# Shaping a nanobody against an OB domain

The surface this nanobody covers is a patch of beta strand, with exposed phenylalanine and leucine side chains bordered by loops rich in arginine and aspartate. It belongs to a transport-associated OB type 2 domain-containing protein from unclassified sequences, and may represent just one domain of that protein.

Target: MFLPGERRGDELRTLLGAGTARAGDSGDGPVDVLLRPDDVTLAADGDTNAAVEWSRYEGGTRLYAARLDDGPLLKVRTNHETHLAPGERVSARITAGHPLAAFPRESA

Starting nanobody: QVQLVESGGGSVQAGGSLRLSCAASGKTSGIYAYGWFRQAPGKEREGVAALYTGDGETYYADSVKGRFTVSLDNAKNTVYLQMNSLKPEDTALYYCAALATERNSLGRLVTRAYWGQGTQVTVSA

Predicted complex (target, then binder):
Amino acid sequence: MFLPGERRGDELRTLLGAGTARAGDSGDGPVDVLLRPDDVTLAADGDTNAAVEWSRYEGGTRLYAARLDDGPLLKVRTNHETHLAPGERVSARITAGHPLAAFPRESA
Amino acid sequence: QVQLVESGGGSVQAGGSLRLSCAASGKTSGIYAYGWFRQAPGKEREGVAALYTGDGETYYADSVKGRFTVSLDNAKNTVYLQMNSLKPEDTALYYCAALATERNSLGRLVTRAYWGQGTQVTVSA
């Protein structure tokens, strides 16, 4: 999915918290961050920012759809051990251990 | 260092199909991701589809999933966007983008973004 964000140095600031960008010389500014369902974590505790709308079992993983309070519907892939109900409040955070692709929104 | 040229835009009736092409040239060996973006009049540019070159994984905006397919021909350094079941809401200027790892003038590895000039897609009701 594409998530709006802001690049500041090697940091990507988003509604899901901070991610890491690959080092770049395109400069700071607005970006579209490419998020994989595996790049985000849902937890039933902490400072909640989303609600679960639905989930579906997919063979060993579970795919969640979570509505951000101030943003889009997220697709988040979890292991089968995570069980969150529709309507449940969750915290959605970027937890990727790798740099994320970020496409600048403006020409330099 | 990288040039992107889009082609394949045009006018089509709703329900029709178009295939966009984006030919990459120059120092293309460092490209690790391609993206298709679109901008309709009076709207912000939005992401449509993306592809990672390493593992070939593809990603789509929800509004196009199941209708659009992004693919890469590595031998030609050309990324495609197959657009099926087109709707008037798909009318936009479509841009190809690439992210590449390159060495800057200090010899450090950095990521640069490259953009094409865009190709117009118009879908009539």
């Amino acid at each position: 999915m594409f998530l709006p964000g802001e690049r500041r140095g090697d940091e990507l600031r988003t509604l899901l918290g901070a991610g890491t960008a690959r080092a770049g010389d395109s400069g700071d500014g607005p970006v579209d961050v490419l998020l994989r369902p595996d790049d985000v974590t849902l937890a039933a505790d902490g400072d909640t920012n989303a609600a679960v709308e639905w989930s579906r079992y997919e063979g060993g993983t579970r795919l969640y759809a979570a509505r951000l309070d101030d943003g889009p519907l997220l697709k988040v892939r979890t292991n089968h051990e995570t069980h969150l109900a529709p309507g449940e409040r969750v915290s959605a955070r970027i937890t990727a251990g790798h740099p994320l692709a970020a496409f600048p929104r403006e020409s330099a | 260092q990288v040039q992107l040229v889009e082609s394949g835009g045009g006018s089509v009736q709703a329900g029709g199909s178009l295939r966009l092409s984006c030919a990459a040239s120059g120092k293309t060996s460092g490209i690790y991701a391609y993206g298709w973006f679109r901008q309709a009049p009076g709207k912000e540019r939005e992401g449509v589809a993306a592809l990672y070159t390493g593992d070939g994984e593809t990603y789509y905006a929800d509004s196009v999933k199941g209708r659009f397919t992004v693919s890469l021909d590595n031998a030609k350094n050309t990324v495609y966007l197959q657009m099926n079941s087109l709707k008037p809401e798909d009318t936009a200027l479509y841009y190809c983008a690439a992210l590449a790892t390159e060495r800057n003038s200090l010899g450090r590895l950095v990521t640069r973004a490259y953009w094409g000039q865009g190709t117009q897609v118009t879908v009539s009701a």

All structures and outcomes here are computed, with each variant's effect inferred from a predicted interface rather than measured. Substitutions are always in the binder, and each variant is built on and compared with the current lead, initially the starting nanobody. Numbering is sequential along each chain and follows no antibody scheme.

## 1. Tyr32Met/Thr101Arg

Tyr32 in CDR1 rests against target Arg22, which Thr101 in CDR3 only grazes. Replacing both is predicted to be damaging. Met32 keeps the contact, but Arg101 brings a positive charge near Arg22, so repulsion is a likely contributor.

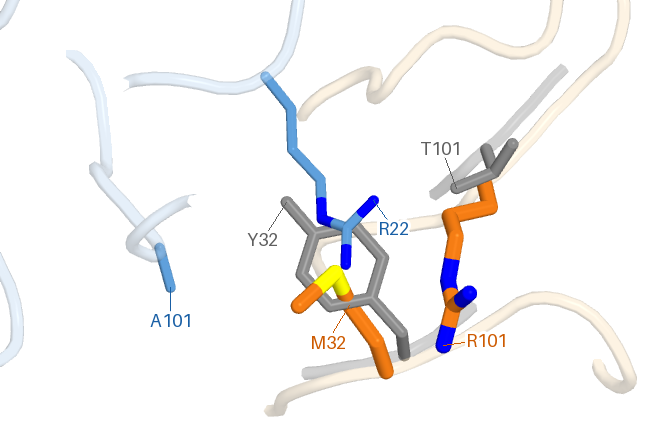
Tyr32Met/Thr101Arg near target Arg22 and Ala101, with old side chains gray, new ones orange and target residues blue. Here and below, any dashes link polar atoms that lie close in one sampled model; the text counts only contacts that most of the models share.

## 2. Tyr59Ile/Ala97Phe/Leu99Arg/Thr111Val

Tyr59 in CDR2 contacts target Leu34 and hydrogen-bonds to Arg36. In CDR3, Ala97 meets target Phe103, Leu99 covers target residues 101–103, and Thr111 makes a backbone hydrogen bond with target Ala23. The variant is predicted to be severely damaging, with no reliable pose. Added bulk and charge beside Phe103 are plausible causes.

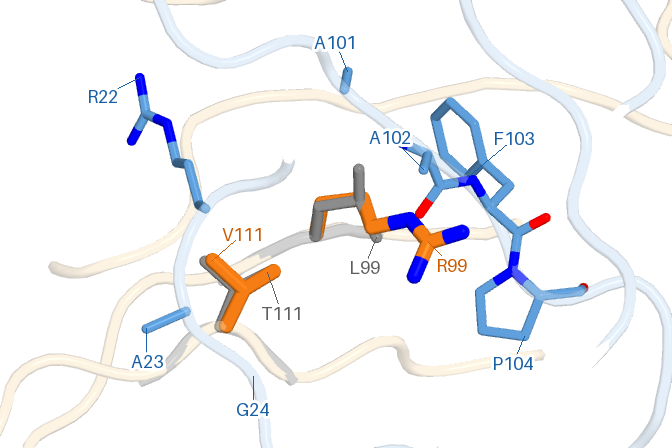
Leu99Arg and Thr111Val laid onto the lead's pose, near target Arg22, Ala23 and Phe103.

## 3. Ala33Val/Tyr34Trp/Tyr52Phe/Arg112Pro

Ala33 and Tyr34 in CDR1 just reach target Phe103. Tyr52 in CDR2 lies against target Leu34, Arg36 and Ala101, while Arg112 in CDR3 forms a salt bridge with target Asp25. This combination is predicted to be advantageous and becomes the current lead.

Val33 now presses against Phe103, Trp34 stays marginal, and Phe52 keeps the tyrosine's partners. Pro112 loses the salt bridge. Fuller hydrophobic packing may outweigh that loss, though no substitution is tested alone.

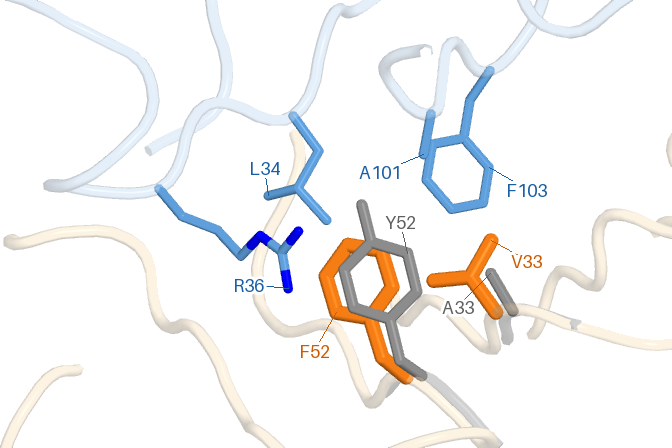
Tyr52Phe and Ala33Val beside target Leu34, Arg36, Ala101 and Phe103.

## 4. Tyr32Ala/Ala50Val

Tyr32 leans on target Arg22, and Ala50 in CDR2 on target Leu34. The predicted effect is strongly damaging. Val50 adds contact with target Phe2, but Ala32 hardly reaches Arg22. Losing the ring, crowding position 50, or both could be responsible.

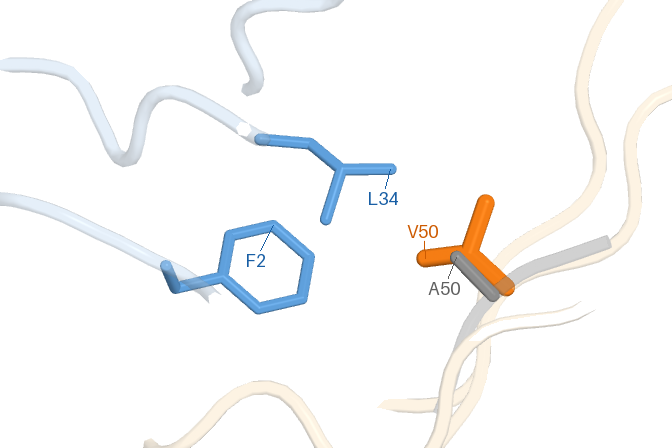
Ala50Val next to target Phe2 and Leu34.

## 5. Thr101Asp/Pro112Arg

Thr101 hydrogen-bonds to target Arg22, while Pro112 has no lasting partner. Changing the pair is predicted to be advantageous, making this the current lead. Asp101 forms a salt bridge with Arg22, Arg112 recovers the one with target Asp25, and Thr111 regains its backbone bond to target Ala23. Complementary charges probably help seat CDR3 along this loop.

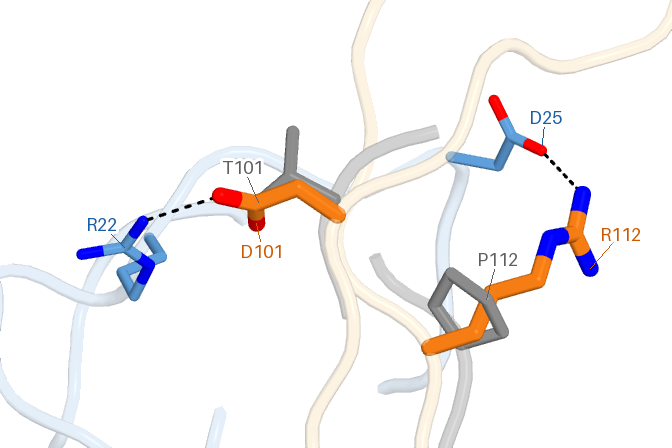
Thr101Asp/Pro112Arg with target Arg22 and Asp25.

## 6. Ala97Met/Leu99Gly

Both original residues sit against target Phe103, and Leu99 also meets target Ala101. These substitutions are predicted to be highly damaging, and the model cannot place the binder with confidence. Glycine removes a hydrophobic side chain, while methionine may be too long for the space at 97.

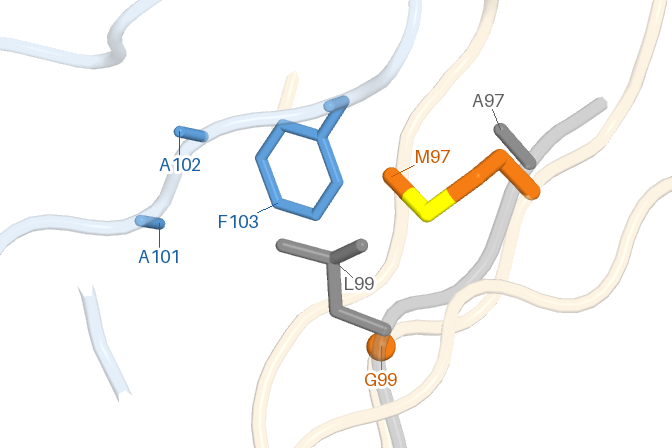
Leu99Gly and Ala97Met by target Ala101, Ala102 and Phe103.

## 7. Tyr32Ala/Ala50Gly/Leu99Tyr/Ala113Gly

Tyr32 packs and hydrogen-bonds with target Arg22. Ala50 touches target Leu34, Leu99 target Ala101 and Phe103, and Ala113 in CDR3 target Pro104. The set is predicted to be very damaging, leaving no dependable pose. Three contacting side chains shrink while another grows, which likely spoils the fit in several places.

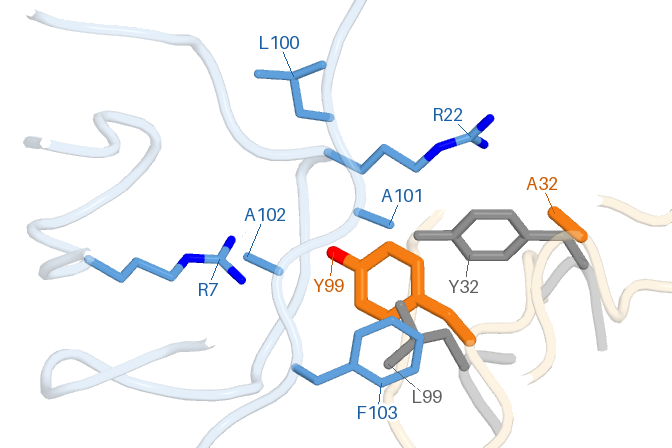
Leu99Tyr and Tyr32Ala near target Arg22, Ala101 and Phe103.

## 8. Asp101Tyr/Val110His

In CDR3, Asp101 pairs with target Arg22 and Val110 rests on target Gly24. Here the prediction is damaging. Tyr101 lies against Arg22 without a salt bridge, and His110 meets target Ala23 instead of Gly24. The larger rings may suit this loop less well.

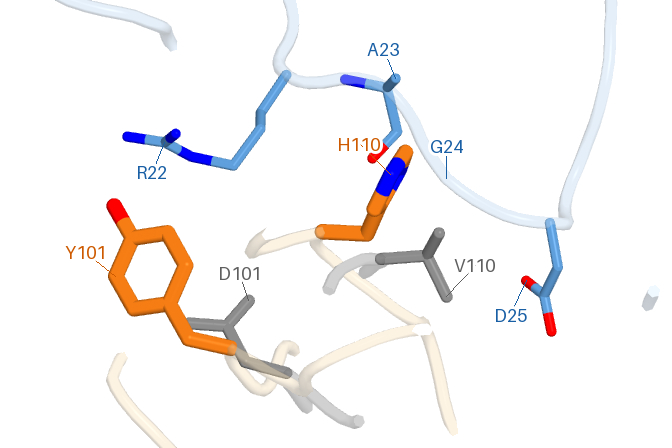
Val110His and Asp101Tyr along the target loop from Arg22 to Asp25.

## 9. Ala50Ile/Tyr59Phe/Leu99Val/Asn104Lys

Ala50 contacts target Leu34, Tyr59 target Arg36 and Pro37, and Leu99 target Ala101 and Phe103. Asn104 in CDR3 has no consistent partner. Together the changes are predicted to be severely damaging, and no convincing pose emerges. Even these fairly conservative swaps may upset a close fit, though the culprit is unclear.

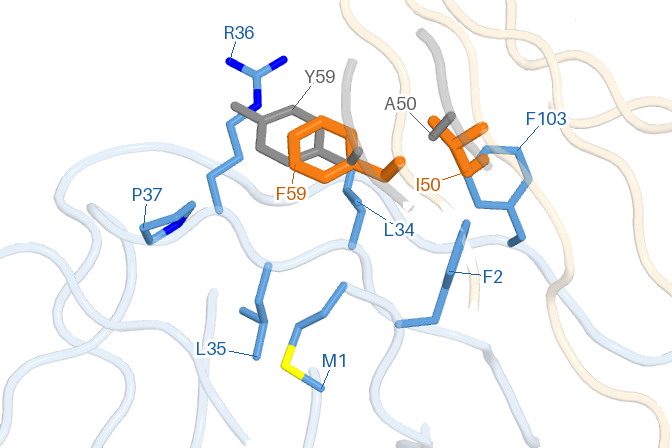
Tyr59Phe and Ala50Ile near target Phe2, Leu34, Arg36 and Pro37.

## 10. Ala50Ser/Leu99Glu

Ala50 sits on target Leu34, and Leu99 spans target Ala101 and Phe103. This pair is predicted to be damaging. Ser50 touches target Phe2 as well as Leu34, while Glu99 keeps Phe103 but loses Ala101. Polar groups are probably poor partners for this greasy surface.

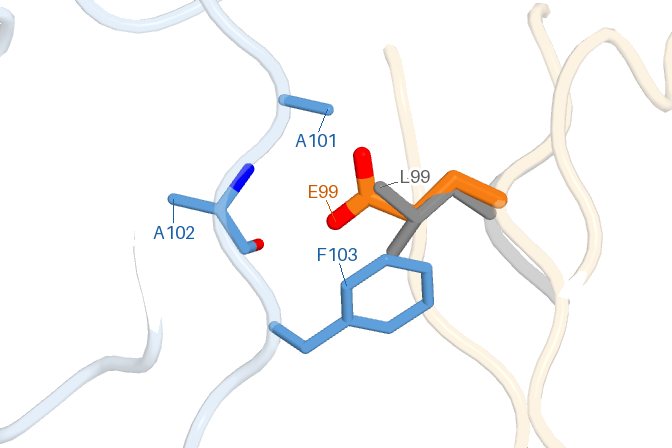
Leu99Glu against target Ala101, Ala102 and Phe103.

## 11. Ala50Ile/Tyr59Val

The starting contacts are Ala50 with target Leu34, and Tyr59 with target Arg36 and Pro37. A strongly damaging effect is predicted. Ile50 reaches target Phe2, Leu34 and Phe103, while Val59 switches to target Met1 and Phe2. The binder's framework also loses contacts, including Asp62's salt bridge to target Lys75, suggesting that the new packing shifts the binder unfavorably.

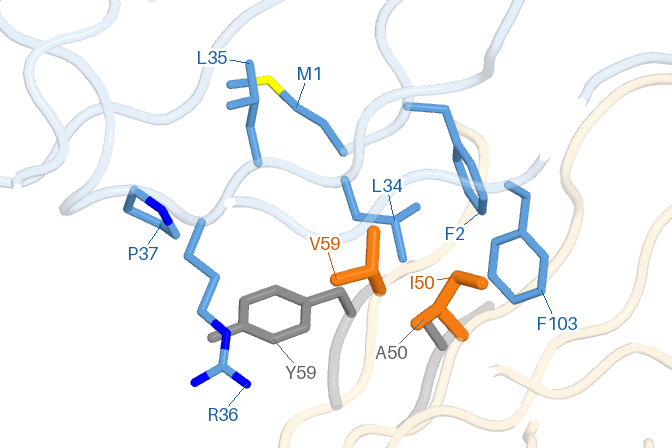
Tyr59Val and Ala50Ile among target Met1, Phe2, Leu34, Arg36 and Phe103.

## 12. Phe52Leu/Leu99Glu

Phe52 covers target Leu34, Arg36 and Ala101, and Leu99 meets target Ala101 and Phe103. The variant is predicted to be damaging. Leu52 only brushes Ala101, and Glu99 again retains just Phe103. Thinner coverage of the strands is the likely cost.

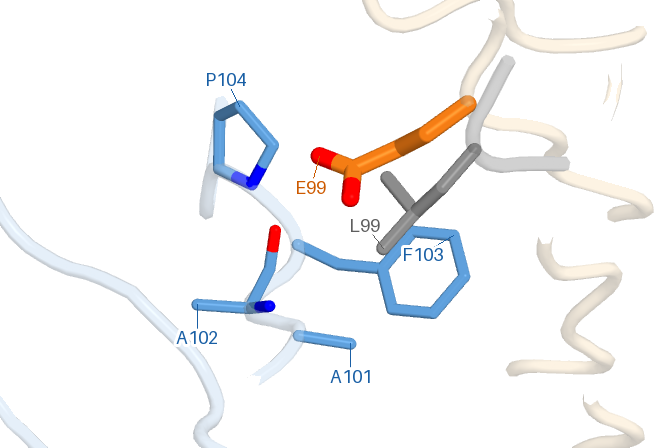
Leu99Glu beside target residues Ala101 through Pro104.

## 13. Tyr32Lys/Phe52Leu/Asp55Phe/Tyr59Arg

Tyr32 engages target Arg22. In CDR2, Phe52 and Tyr59 both lie against target Arg36, and Asp55 forms a salt bridge with it. Replacing all four is predicted to be highly damaging, with no trustworthy pose. The variant removes an acid and introduces positive charges where the target presents arginines, plausibly causing repulsion.

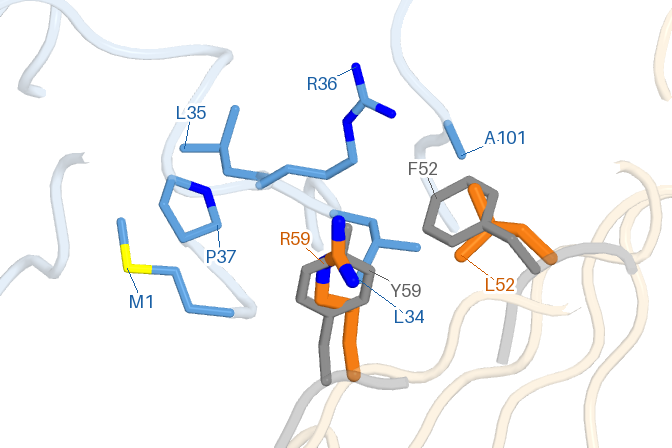
Tyr59Arg and Phe52Leu around target Leu34, Arg36 and Pro37.

## 14. Gly35Leu/Asp55Tyr

Gly35 in CDR1 makes glancing contact with target Phe103, and Asp55 pairs with target Arg36. The result is predicted to be very damaging, and the binder's placement becomes uncertain. Leucine may overfill the space by Phe103, while tyrosine cannot make the salt bridge.

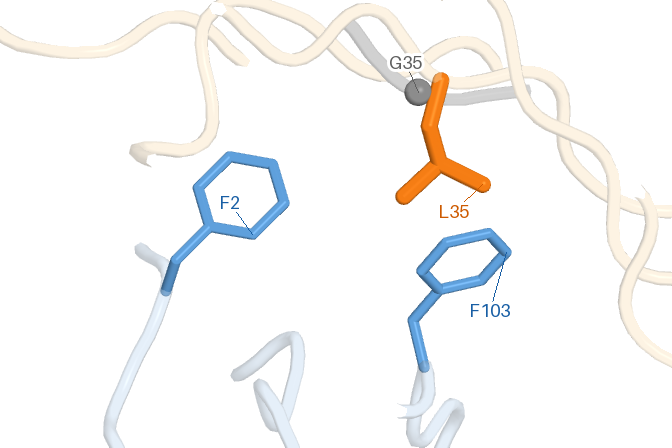
Gly35Leu near target Phe2 and Phe103.

## 15. Phe52Leu/Asp101Pro

Phe52 lies over target Leu34, Arg36 and Ala101, while Asp101 bridges to target Arg22. These changes are predicted to be damaging. Leu52 scarcely reaches Leu34, and Pro101 has no stable contact. Both losses probably matter, and leucine again covers less than the ring it replaces.

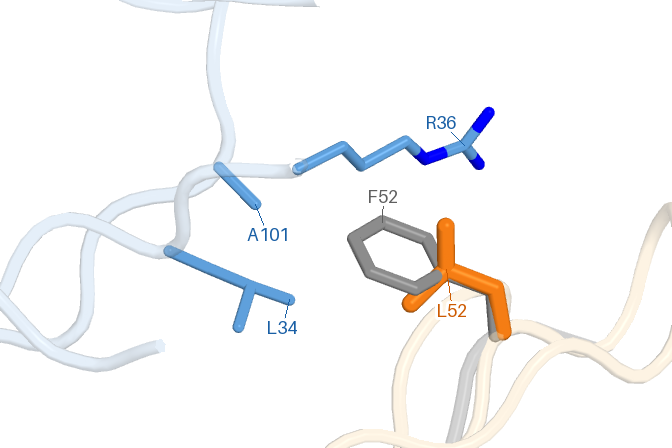
Phe52Leu with target Leu34, Arg36 and Ala101.

## 16. Tyr59Gln/Ala97Phe/Leu109Lys/Arg112Glu

Tyr59 meets target Arg36 and Pro37, Ala97 meets target Phe103, Leu109 in CDR3 grazes target Ala23, and Arg112 pairs with target Asp25. The prediction is severely damaging, without a credible pose. Glu112 would face another acid and Phe97 may crowd Phe103, but neither effect is isolated.

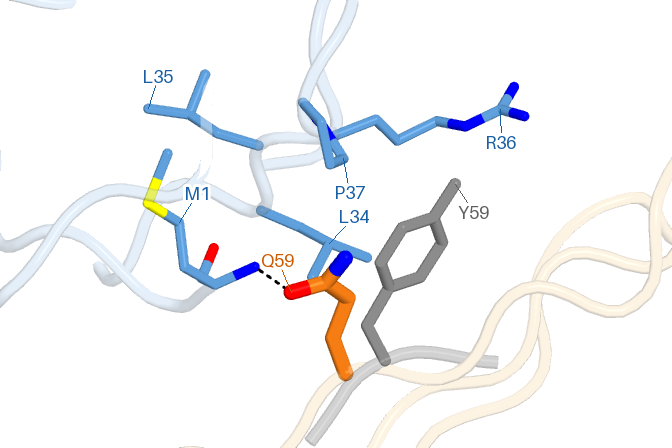
Tyr59Gln near target Leu34, Arg36 and Pro37.

## 17. Phe52Tyr/Asp101Thr/Leu106Ser/Leu109Pro

Phe52 contacts target Leu34, Arg36 and Ala101, and Asp101 pairs with target Arg22. In CDR3, Leu106 has no regular partner and Leu109 skims target Ala23. The set is predicted to be tolerated, leaving the outcome about unchanged and the current lead in place.

Tyr52 keeps Leu34 and Arg36, Thr101 hydrogen-bonds to Arg22, and Ser106 and Pro109 remain peripheral. A hydrogen bond can apparently stand in for the salt bridge in this combination.

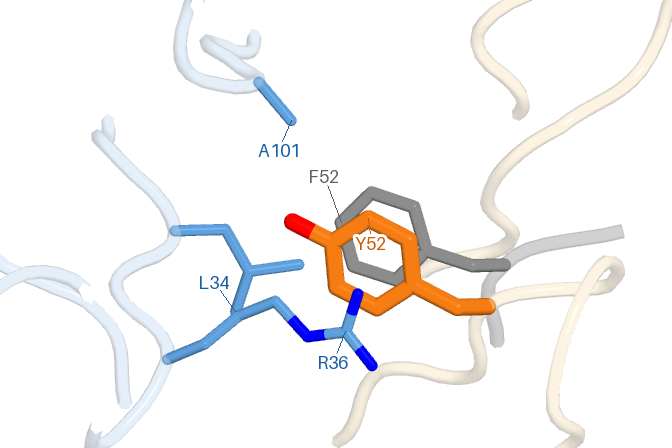
Phe52Tyr against target Leu34, Arg36 and Ala101.

## 18. Gly35Ala/Phe52Tyr

Gly35 lies at the edge of contact with target Phe103, and Phe52 covers target Leu34, Arg36 and Ala101. This pair is predicted to be advantageous and becomes the current lead.

Ala35 settles against Phe103, Tyr52 holds Leu34 and Arg36, and the binder's framework Arg45 gains a hydrogen bond to Phe103's backbone. One methyl group may fill a gap that leucine would overfill, although the tyrosine could share the credit.

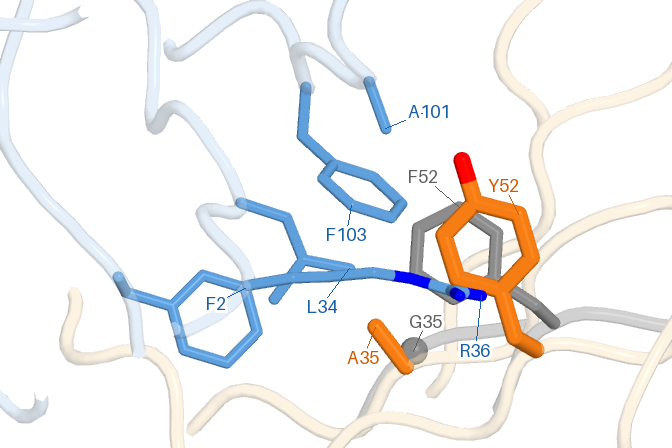
Phe52Tyr and Gly35Ala with target Phe2, Leu34, Arg36 and Phe103.

## What this target wants from a binder

Variant 18 is the best design overall, differing from the start by Ala33Val/Tyr34Trp/Gly35Ala/Thr101Asp. Its predicted interface is far better than the original, though modelled with only moderate confidence.

Final nanobody: QVQLVESGGGSVQAGGSLRLSCAASGKTSGIYVWAWFRQAPGKEREGVAALYTGDGETYYADSVKGRFTVSLDNAKNTVYLQMNSLKPEDTALYYCAALADERNSLGRLVTRAYWGQGTQVTVSA

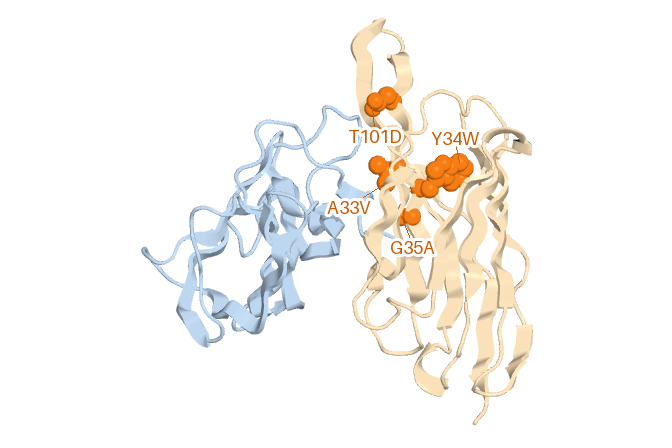
The final complex, with the target pale blue, the binder pale orange and side chains that differ from the start as orange spheres.

The predictions favor a snug hydrophobic cradle for target Phe103: small Val33, Ala35 and Ala97, together with Leu99 and the framework's Phe37 and Trp115. They also favor a small Ala50 against target Phe2 and Leu34.

Around the target's arginines, rings and acids do best. Target Arg36 takes tyrosine or phenylalanine at binder position 52, along with Tyr59 and Asp55. Target Arg22 takes Tyr32 and aspartate at 101, where threonine can also serve. Binder Arg112 complements target Asp25, though an improved variant lacked that pairing, and binder Glu44 pairs with target Arg105.

The predictions argue against bulky side chains at 35, 50 and 97, replacing Leu99, losing the rings at 32, 52 or 59, and positive charges facing the target's arginines. Because every variant changes several residues, these preferences are inferred from combinations.